# Binding the helical face of acyl carrier protein

A binder for this site has to cover exposed hydrocarbon on a surface ringed with negative charge. The target, an acyl carrier protein (ACP) from Bacillota, presents valine, leucine and isoleucine side chains among aspartates and glutamates. Burying the nonpolar groups is favorable, but the carboxylates beside them need to keep their water or find polar partners.

Target sequence: MFEKVRDMLAKQLNLSADQIKPESDVVKDLGADSLDVVELLISLEDDYGISIPEDDIVNVKTVQDIVDMIEKLNK

Starting minibinder, 74 residues: QSLSKKEEIERRFAQFPKLSPEEERSLRQYSLLVAYREAYAAAGDEEEAADADRNLERLEAQLEEMYERKLANQ

Predicted starting complex, target first:
């Protein structure tokens, strides 16, 4: 799951995958804006057939937070 | 204010029995972006909340145009 999220972020933000670590803050470390984050989440919803609860957005800060959220919802 | 506007936009599209994939995706973007803005505002991250507000203004204008097109095609 981490590799999927990493590669999507790298493509969307035009970064090298090597720059992206589980502890990377998607906004402050990787330079994503609010729309970048939302687009990533929607792409993951589409790819895994899940629906992210709006209340869970407060938990999104690092790449690992996104991974954990998708894995929880994809059970 | 953005919550009230969110409710208004959602009500407008709810009157239609079927939405296009583009319409559904745009409404989903909007829902998540509102939640994102609220989360950063609650955390006191004013710069990130202001970024979300700028993106919300653009998306709201797009959704209003999309709604007008949908009305015109009924």
């Amino acid at each position: 799951m981490f590799e999927k999220v990493r590669d999507m972020l790298a493509k969307q933000l035009n970064l090298s995958a090597d720059q992206i670590k589980p502890e990377s803050d998607v906004v402050k470390d990787l330079g994503a804006d609010s729309l970048d984050v939302v687009e990533l989440l929607i792409s993951l919803e589409d790819d895994y057939g899940i629906s992210i609860p709006e209340d869970d957005i407060v938990n999104v800060k690092t790449v690992q937070d996104i991974v954990d959220m998708i894995e929880k919802l994809n059970k | 204010q953005s919550l009230s506007k969110k409710e208004e936009i959602e009500r407008r599209f709810a009157q239609f029995p079927k939405l296009s994939p583009e319409e559904e995706r745009s409404l989903r973007q909007y829902s998540l972006l509102v939640a994102y803005r609220e989360a950063y505002a609650a955390a006191g991250d004013e710069e990130e909340a202001a970024d979300a507000d700028r993106n919300l203004e653009r998306l709201e204008a797009q959704l209003e145009e999309m709604y007008e097109r949908k009305l015109a095609n009924q």

All structures here are models, and every binding outcome is a prediction drawn from them, not a measurement. Target residues carry the prefix ACP; all others belong to the binder, which approaches mainly through helices 2 and 3. In each round, a script edits the working design, the best so far, and the result is compared with it.

## The acidic rim and the serine patch

Round 1 tries Lys6Ala + Arg25Met + Ala39Met, and predicted affinity falls. Met25 still lies against ACP Ile42 but cannot reproduce the arginine's salt bridges to ACP Glu39 and Asp46. Ala6 gives up the pairing with ACP Glu54, while Met39 touches ACP Val58 as alanine does. Removing positive charge beside an acidic surface is a plausible cause, though the edits are not tested separately. The starting sequence remains the working design.

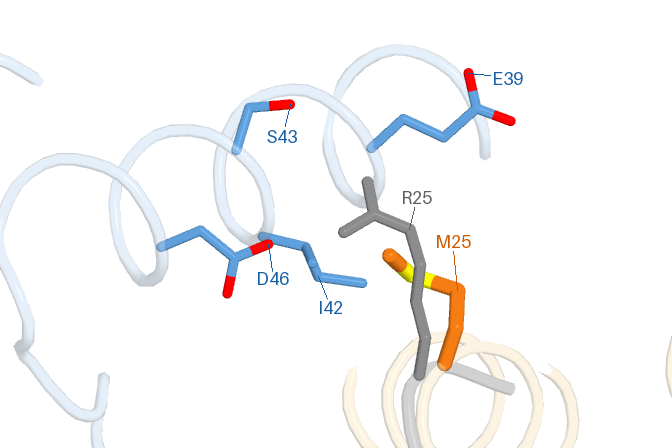
Arg25Met beside ACP Glu39, Ile42, Ser43 and Asp46, with the old side chain gray, the new one orange and target residues blue. Throughout, dashed lines are the polar contacts of just the one model drawn; a bond that most other predictions lack is treated as absent in the text.

In round 2, Ser31Gln leaves predicted binding about unchanged. The serine in helix 2 hydrogen-bonds to ACP Glu54, whereas the longer glutamine only grazes it. That bond appears dispensable, and the edit is not kept.

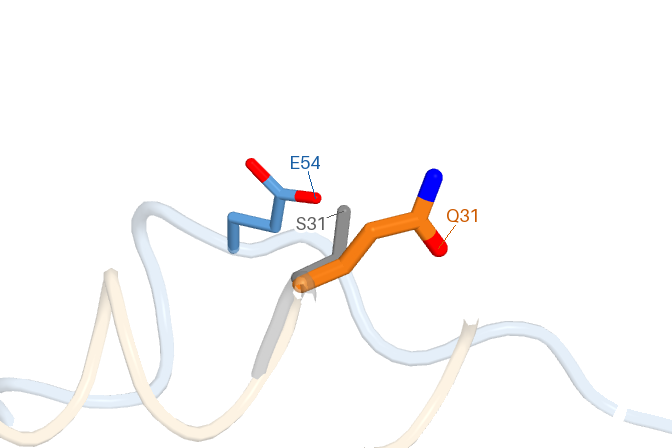
Ser31Gln next to ACP Glu54.

Round 3, Arg28His + Asp51Arg + Asn55Ser, ranks lower and is dropped. Arg28 lies on ACP Ile42, pairs with ACP Glu45 and hydrogen-bonds to the backbone of ACP Ile52; the shorter histidine reaches only ACP Glu45. In helix 3, Arg51 and Ser55 lose their predecessors' hydrogen bonds to ACP Ser34, although Ser55 meets ACP Leu35. The lost polar contacts may outweigh any relief from removing a negative charge near ACP Asp33.

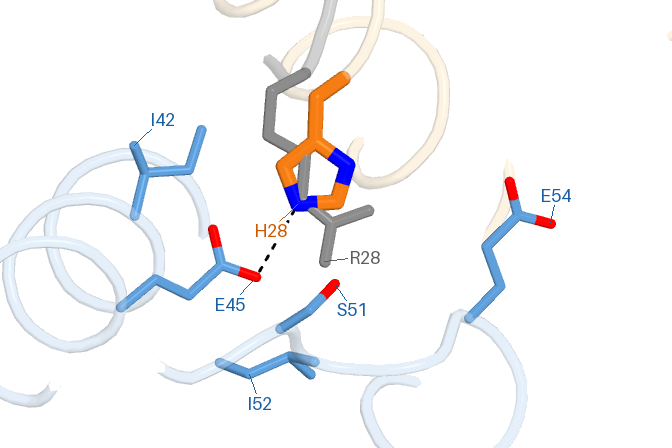
Arg28His with ACP Ile42, Glu45, Ile52 and Glu54.

## The nonpolar center and its surroundings

With Arg28Ile + Tyr36Phe + Tyr40Lys in round 4, the modelled interaction is about as strong as before, so the working design stays. Ile28 retains ACP Ile42 but none of the arginine's polar contacts. Phe36 covers ACP Ser34, Val37 and Ile57 just as tyrosine does, and position 40 remains peripheral. Arg28 thus seems replaceable, at least in this combination.

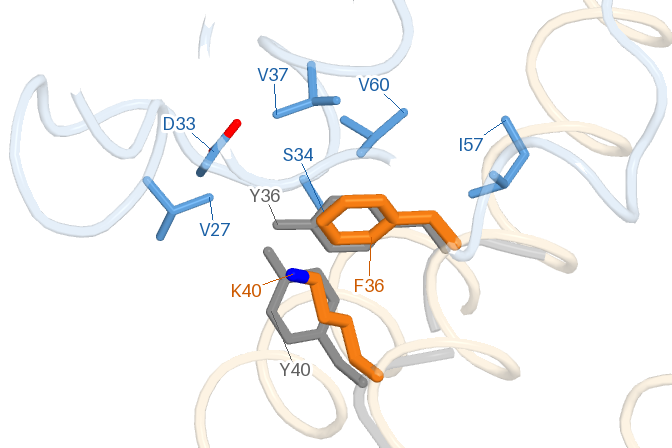
Tyr36Phe + Tyr40Lys near ACP Val27, Ser34, Val37, Ile57 and Val60.

Arg28Leu + Ala35Val + Ala52Ile brings a large predicted loss in round 5 and is discarded. Leu28 keeps the same contact as the tolerated Ile28, which directs suspicion toward the enlarged alanines. Val35 puts a branched side chain against ACP Glu54 and Ile57, and Ile52 presses on ACP Ser34. Tyr36 shifts away from that serine toward ACP Val38, suggesting that extra bulk disturbs the seating of the helices.

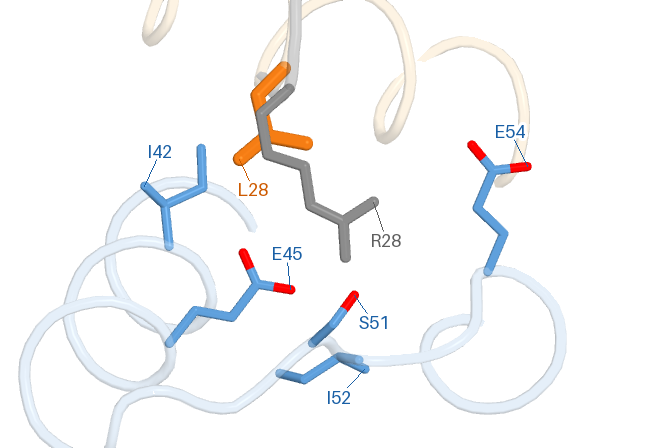
Arg28Leu with ACP Ile42, Glu45, Ile52 and Glu54.

Round 6 makes Leu56Ile, with no real change in predicted affinity. Neither isomer at this helix 3 position has a lasting target contact. The Lys6 salt bridge to ACP Glu54 disappears without apparent cost, so it probably contributes little. Leucine stays.

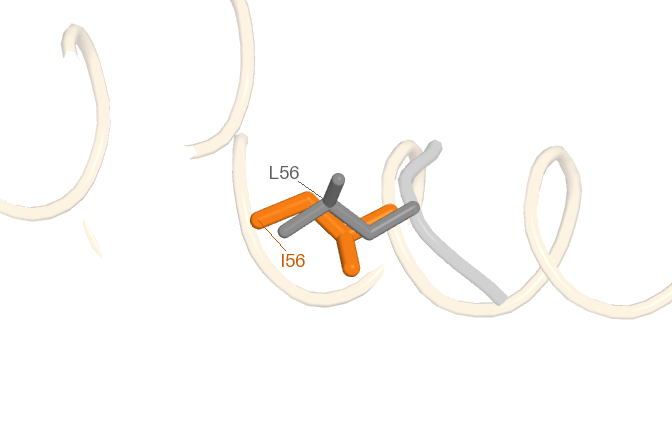
Leu56Ile, with no target residue close enough to draw.

In round 7, Leu32Val + Leu33Asn + Ala39Val makes the modelled interaction much weaker. Leu32 spans ACP Val38, Ile42 and Ile57, but the shorter valine loses ACP Ile42 and meets ACP Glu54. Asn33 hydrogen-bonds to ACP Ser34 while abandoning ACP Val38. Val39 still touches ACP Val58, but Ala35 loses its packing. Poorer coverage of the nonpolar center is the likely explanation, and none of the edits is kept.

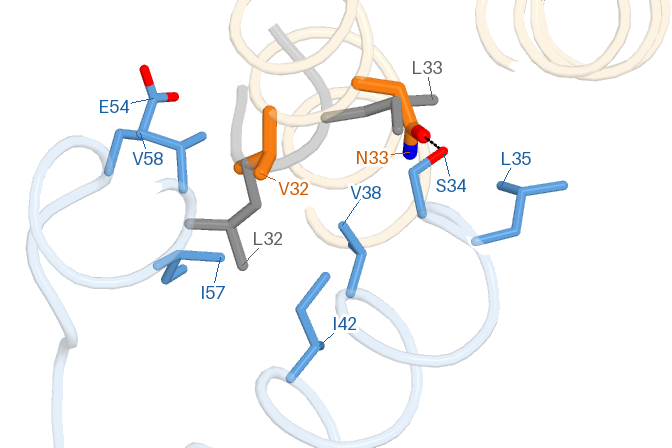
Leu32Val + Leu33Asn facing ACP Ser34, Val38, Ile42 and Ile57.

## Around ACP Asp33, Ser34 and Leu35

Round 8 tests Asp51Asn alone, and it ranks about level. The amide preserves the hydrogen bonds to the side chain and backbone of ACP Ser34 while removing the like charge beside ACP Asp33. That repulsion seems to cost little here, and the working design keeps aspartate.

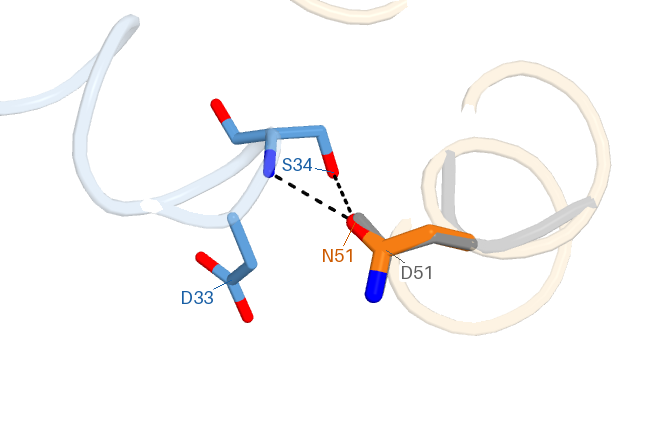
Asp51Asn beside ACP Asp33 and Ser34.

For Gln29Arg + Ala52His + Arg58Val, round 9, predicted binding is reduced. Arg29 turns a hydrogen bond with ACP Glu39 into a salt bridge and extends its packing to ACP Leu35. However, His52 now rests on ACP Ser34, and Asp51 loses its hydrogen bonds there. Val58 gives up only a glancing contact with ACP Leu35. Crowding at the serine may outweigh the new charge pair, and the set is dropped.

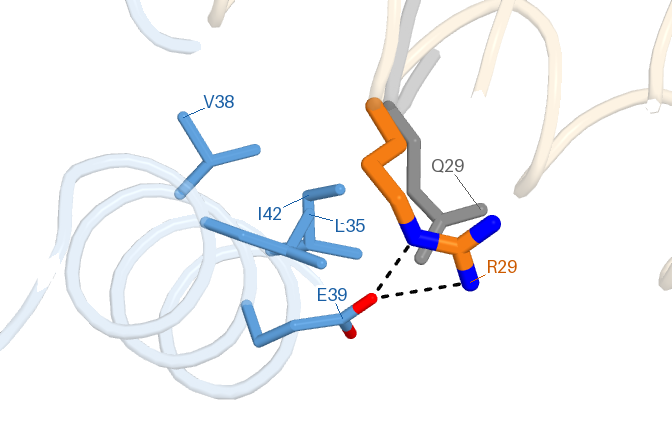
Gln29Arg among ACP Leu35, Val38, Glu39 and Ile42.

Round 10 combines Ser31Gln + Tyr40Met + Glu48Met for a predicted gain. In helix 3, Glu48 touches only ACP Val27, whereas the flexible, uncharged methionine also lies along ACP Asp33 and Ser34. Met40 has no lasting target contact, Gln31 again only skims ACP Glu54, and Gln29 picks up ACP Leu35. Since Ser31Gln is neutral alone, Met48 is a reasonable but unproven explanation. All three edits enter the working design.

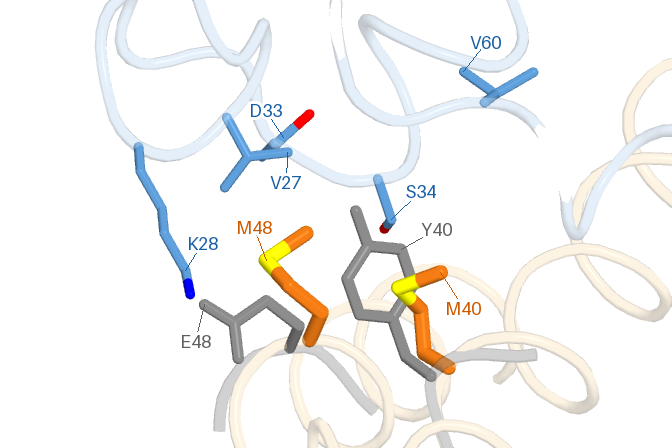
Glu48Met + Tyr40Met near ACP Val27, Asp33, Ser34 and Val60.

Predicted affinity rises in round 11 with Asp51Asn + Leu59Ala + Gln62Thr, and all three are carried forward. Asn51 keeps the hydrogen bonds to ACP Ser34 and now nestles against ACP Asp33 without charge repulsion. Ala59 sheds a faint contact with ACP Leu35, and position 62 remains off the interface. Elsewhere, Arg28 adds a salt bridge to ACP Glu54 and Gln29 leaves ACP Ile42. Because Asp51Asn is neutral in round 8, the gain may depend on the new background or the accompanying edits.

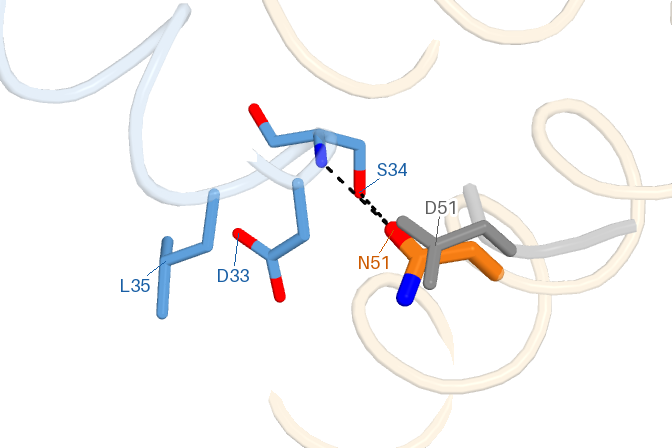
Asp51Asn with ACP Asp33, Ser34 and Leu35.

## The binder's outer surface and helix 2

Glu8Gln, in round 12, leaves predicted binding essentially unchanged and is not adopted. Neither side chain at this helix 1 position holds a target contact, so the charge removed is probably too remote to matter.

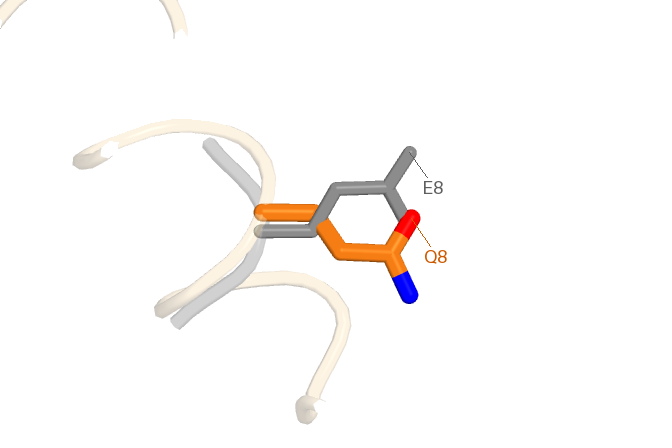
Glu8Gln, with no target residue within drawing range.

Round 13 introduces Tyr30Leu, which ranks about the same. Although it lies in helix 2, position 30 engages the target with neither residue. Asn55 gains contact with ACP Leu35, while Lys6 and the like-charged Glu10 both lose their interactions with ACP Glu54. Tyrosine is retained.

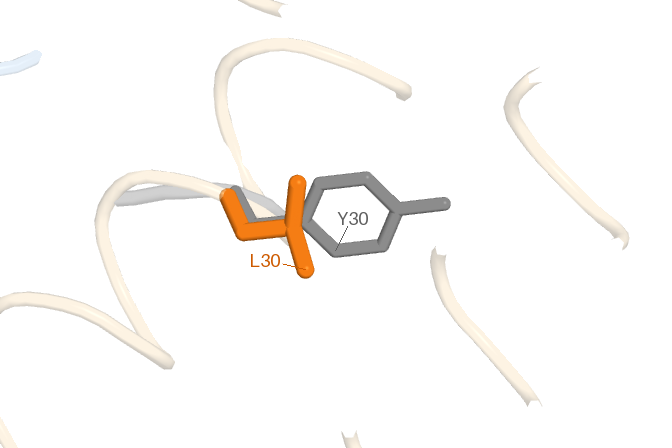
Tyr30Leu, with no target residue near enough to show.

In round 14, Arg28Asp + Ala35Ser + Ala52Gln sends predicted affinity down sharply. Asp28 replaces the arginine's packing and polar contacts with a negative charge beside ACP Glu45. Polar Ser35 only brushes ACP Glu54 and Ile57, which alanine sits against, and Arg25 loses its bridge to ACP Glu39. Gln52 adds hydrogen bonds to ACP Ser34, yet the set still loses and is discarded. Repulsion and looser packing are plausible causes that this round cannot separate.

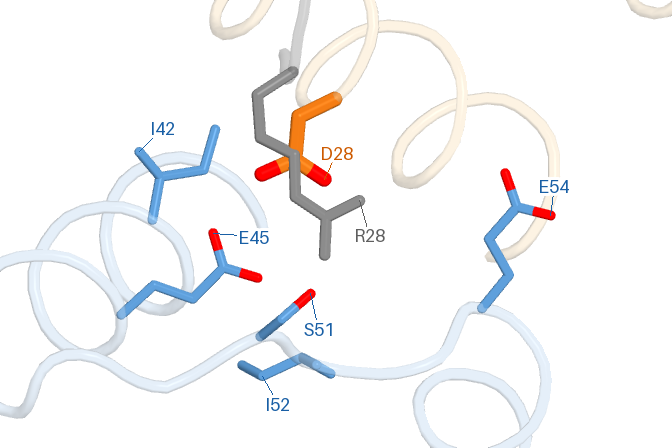
Arg28Asp with ACP Ile42, Glu45, Ile52 and Glu54.

Round 15 isolates Tyr36Phe, and the modelled interaction holds about steady. The ring still covers ACP Ser34, Val37 and Ile57, suggesting, as in round 4, that the hydroxyl adds little. The working design keeps Tyr36.

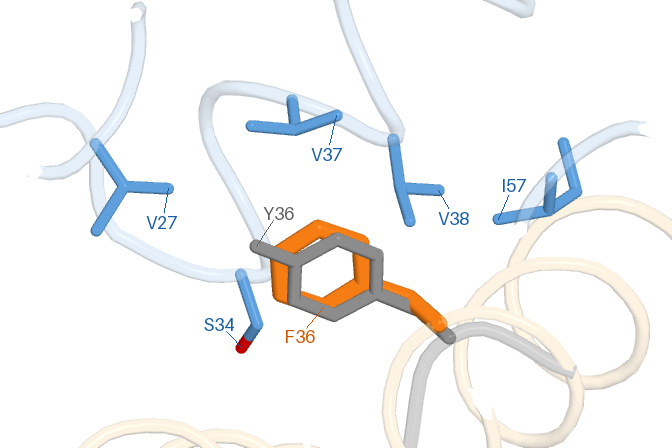
Tyr36Phe against ACP Ser34, Val37 and Ile57.

With Gln1Ser in round 16, predicted binding is improved, and the edit is kept. Neither residue at the binder's N-terminus has a persistent target contact, so the contacts do not explain the gain.

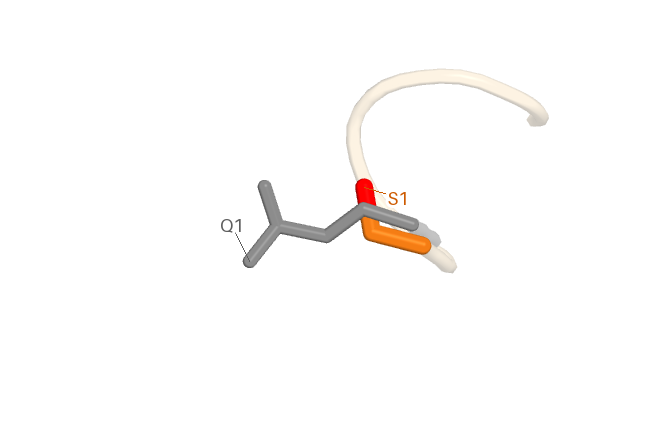
Gln1Ser, with no target residue close enough to appear.

## What the site favors

The best design carries Gln1Ser + Ser31Gln + Tyr40Met + Glu48Met + Asp51Asn + Leu59Ala + Gln62Thr. It ranks far higher than the start, and its interface is predicted with confidence.

Final sequence: SSLSKKEEIERRFAQFPKLSPEEERSLRQYQLLVAYREAMAAAGDEEMAANADRNLERAEATLEEMYERKLANQ

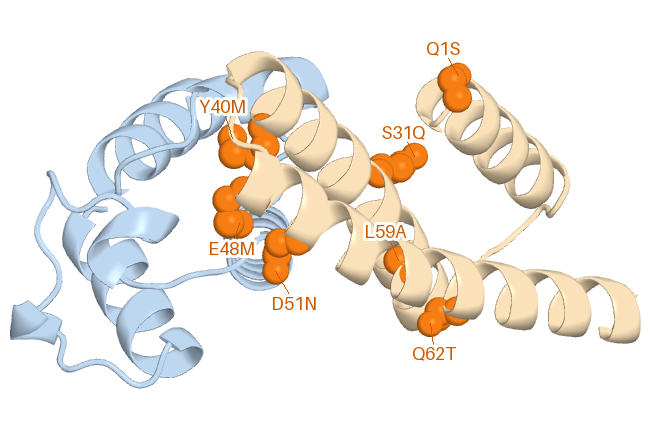
The final complex, with the target pale blue, the binder pale orange and side chains that differ from the start as orange spheres.

The predictions favor a nonpolar center on helix 2: Leu32 and Leu33 over ACP Val38, with Leu32 also reaching ACP Ile42 and Ile57, and either tyrosine or phenylalanine at binder position 36. Ala35 and Ala39 fit against ACP Ile57 and Val58, respectively.

At the acidic rim, the favored design keeps Arg25 for ACP Glu39 and Asp46, a hydrogen bond from Gln29 to ACP Glu39, and Arg28 for ACP Glu45 and Glu54, although isoleucine can stand in for Arg28 in one combination. On helix 3, it places uncharged side chains near ACP Asp33, with Met48 supplying packing and Asn51 and Asn55 hydrogen-bonding to ACP Ser34.

The predictions argue against shortening the central leucines or making them polar, placing an acid at binder position 28, and giving up the hydrogen bonds from binder position 51. Every set that replaces Ala35, Ala39 or Ala52 also ranks lower, so these are best left small, with the caveat that each of these warnings rests on edits made together.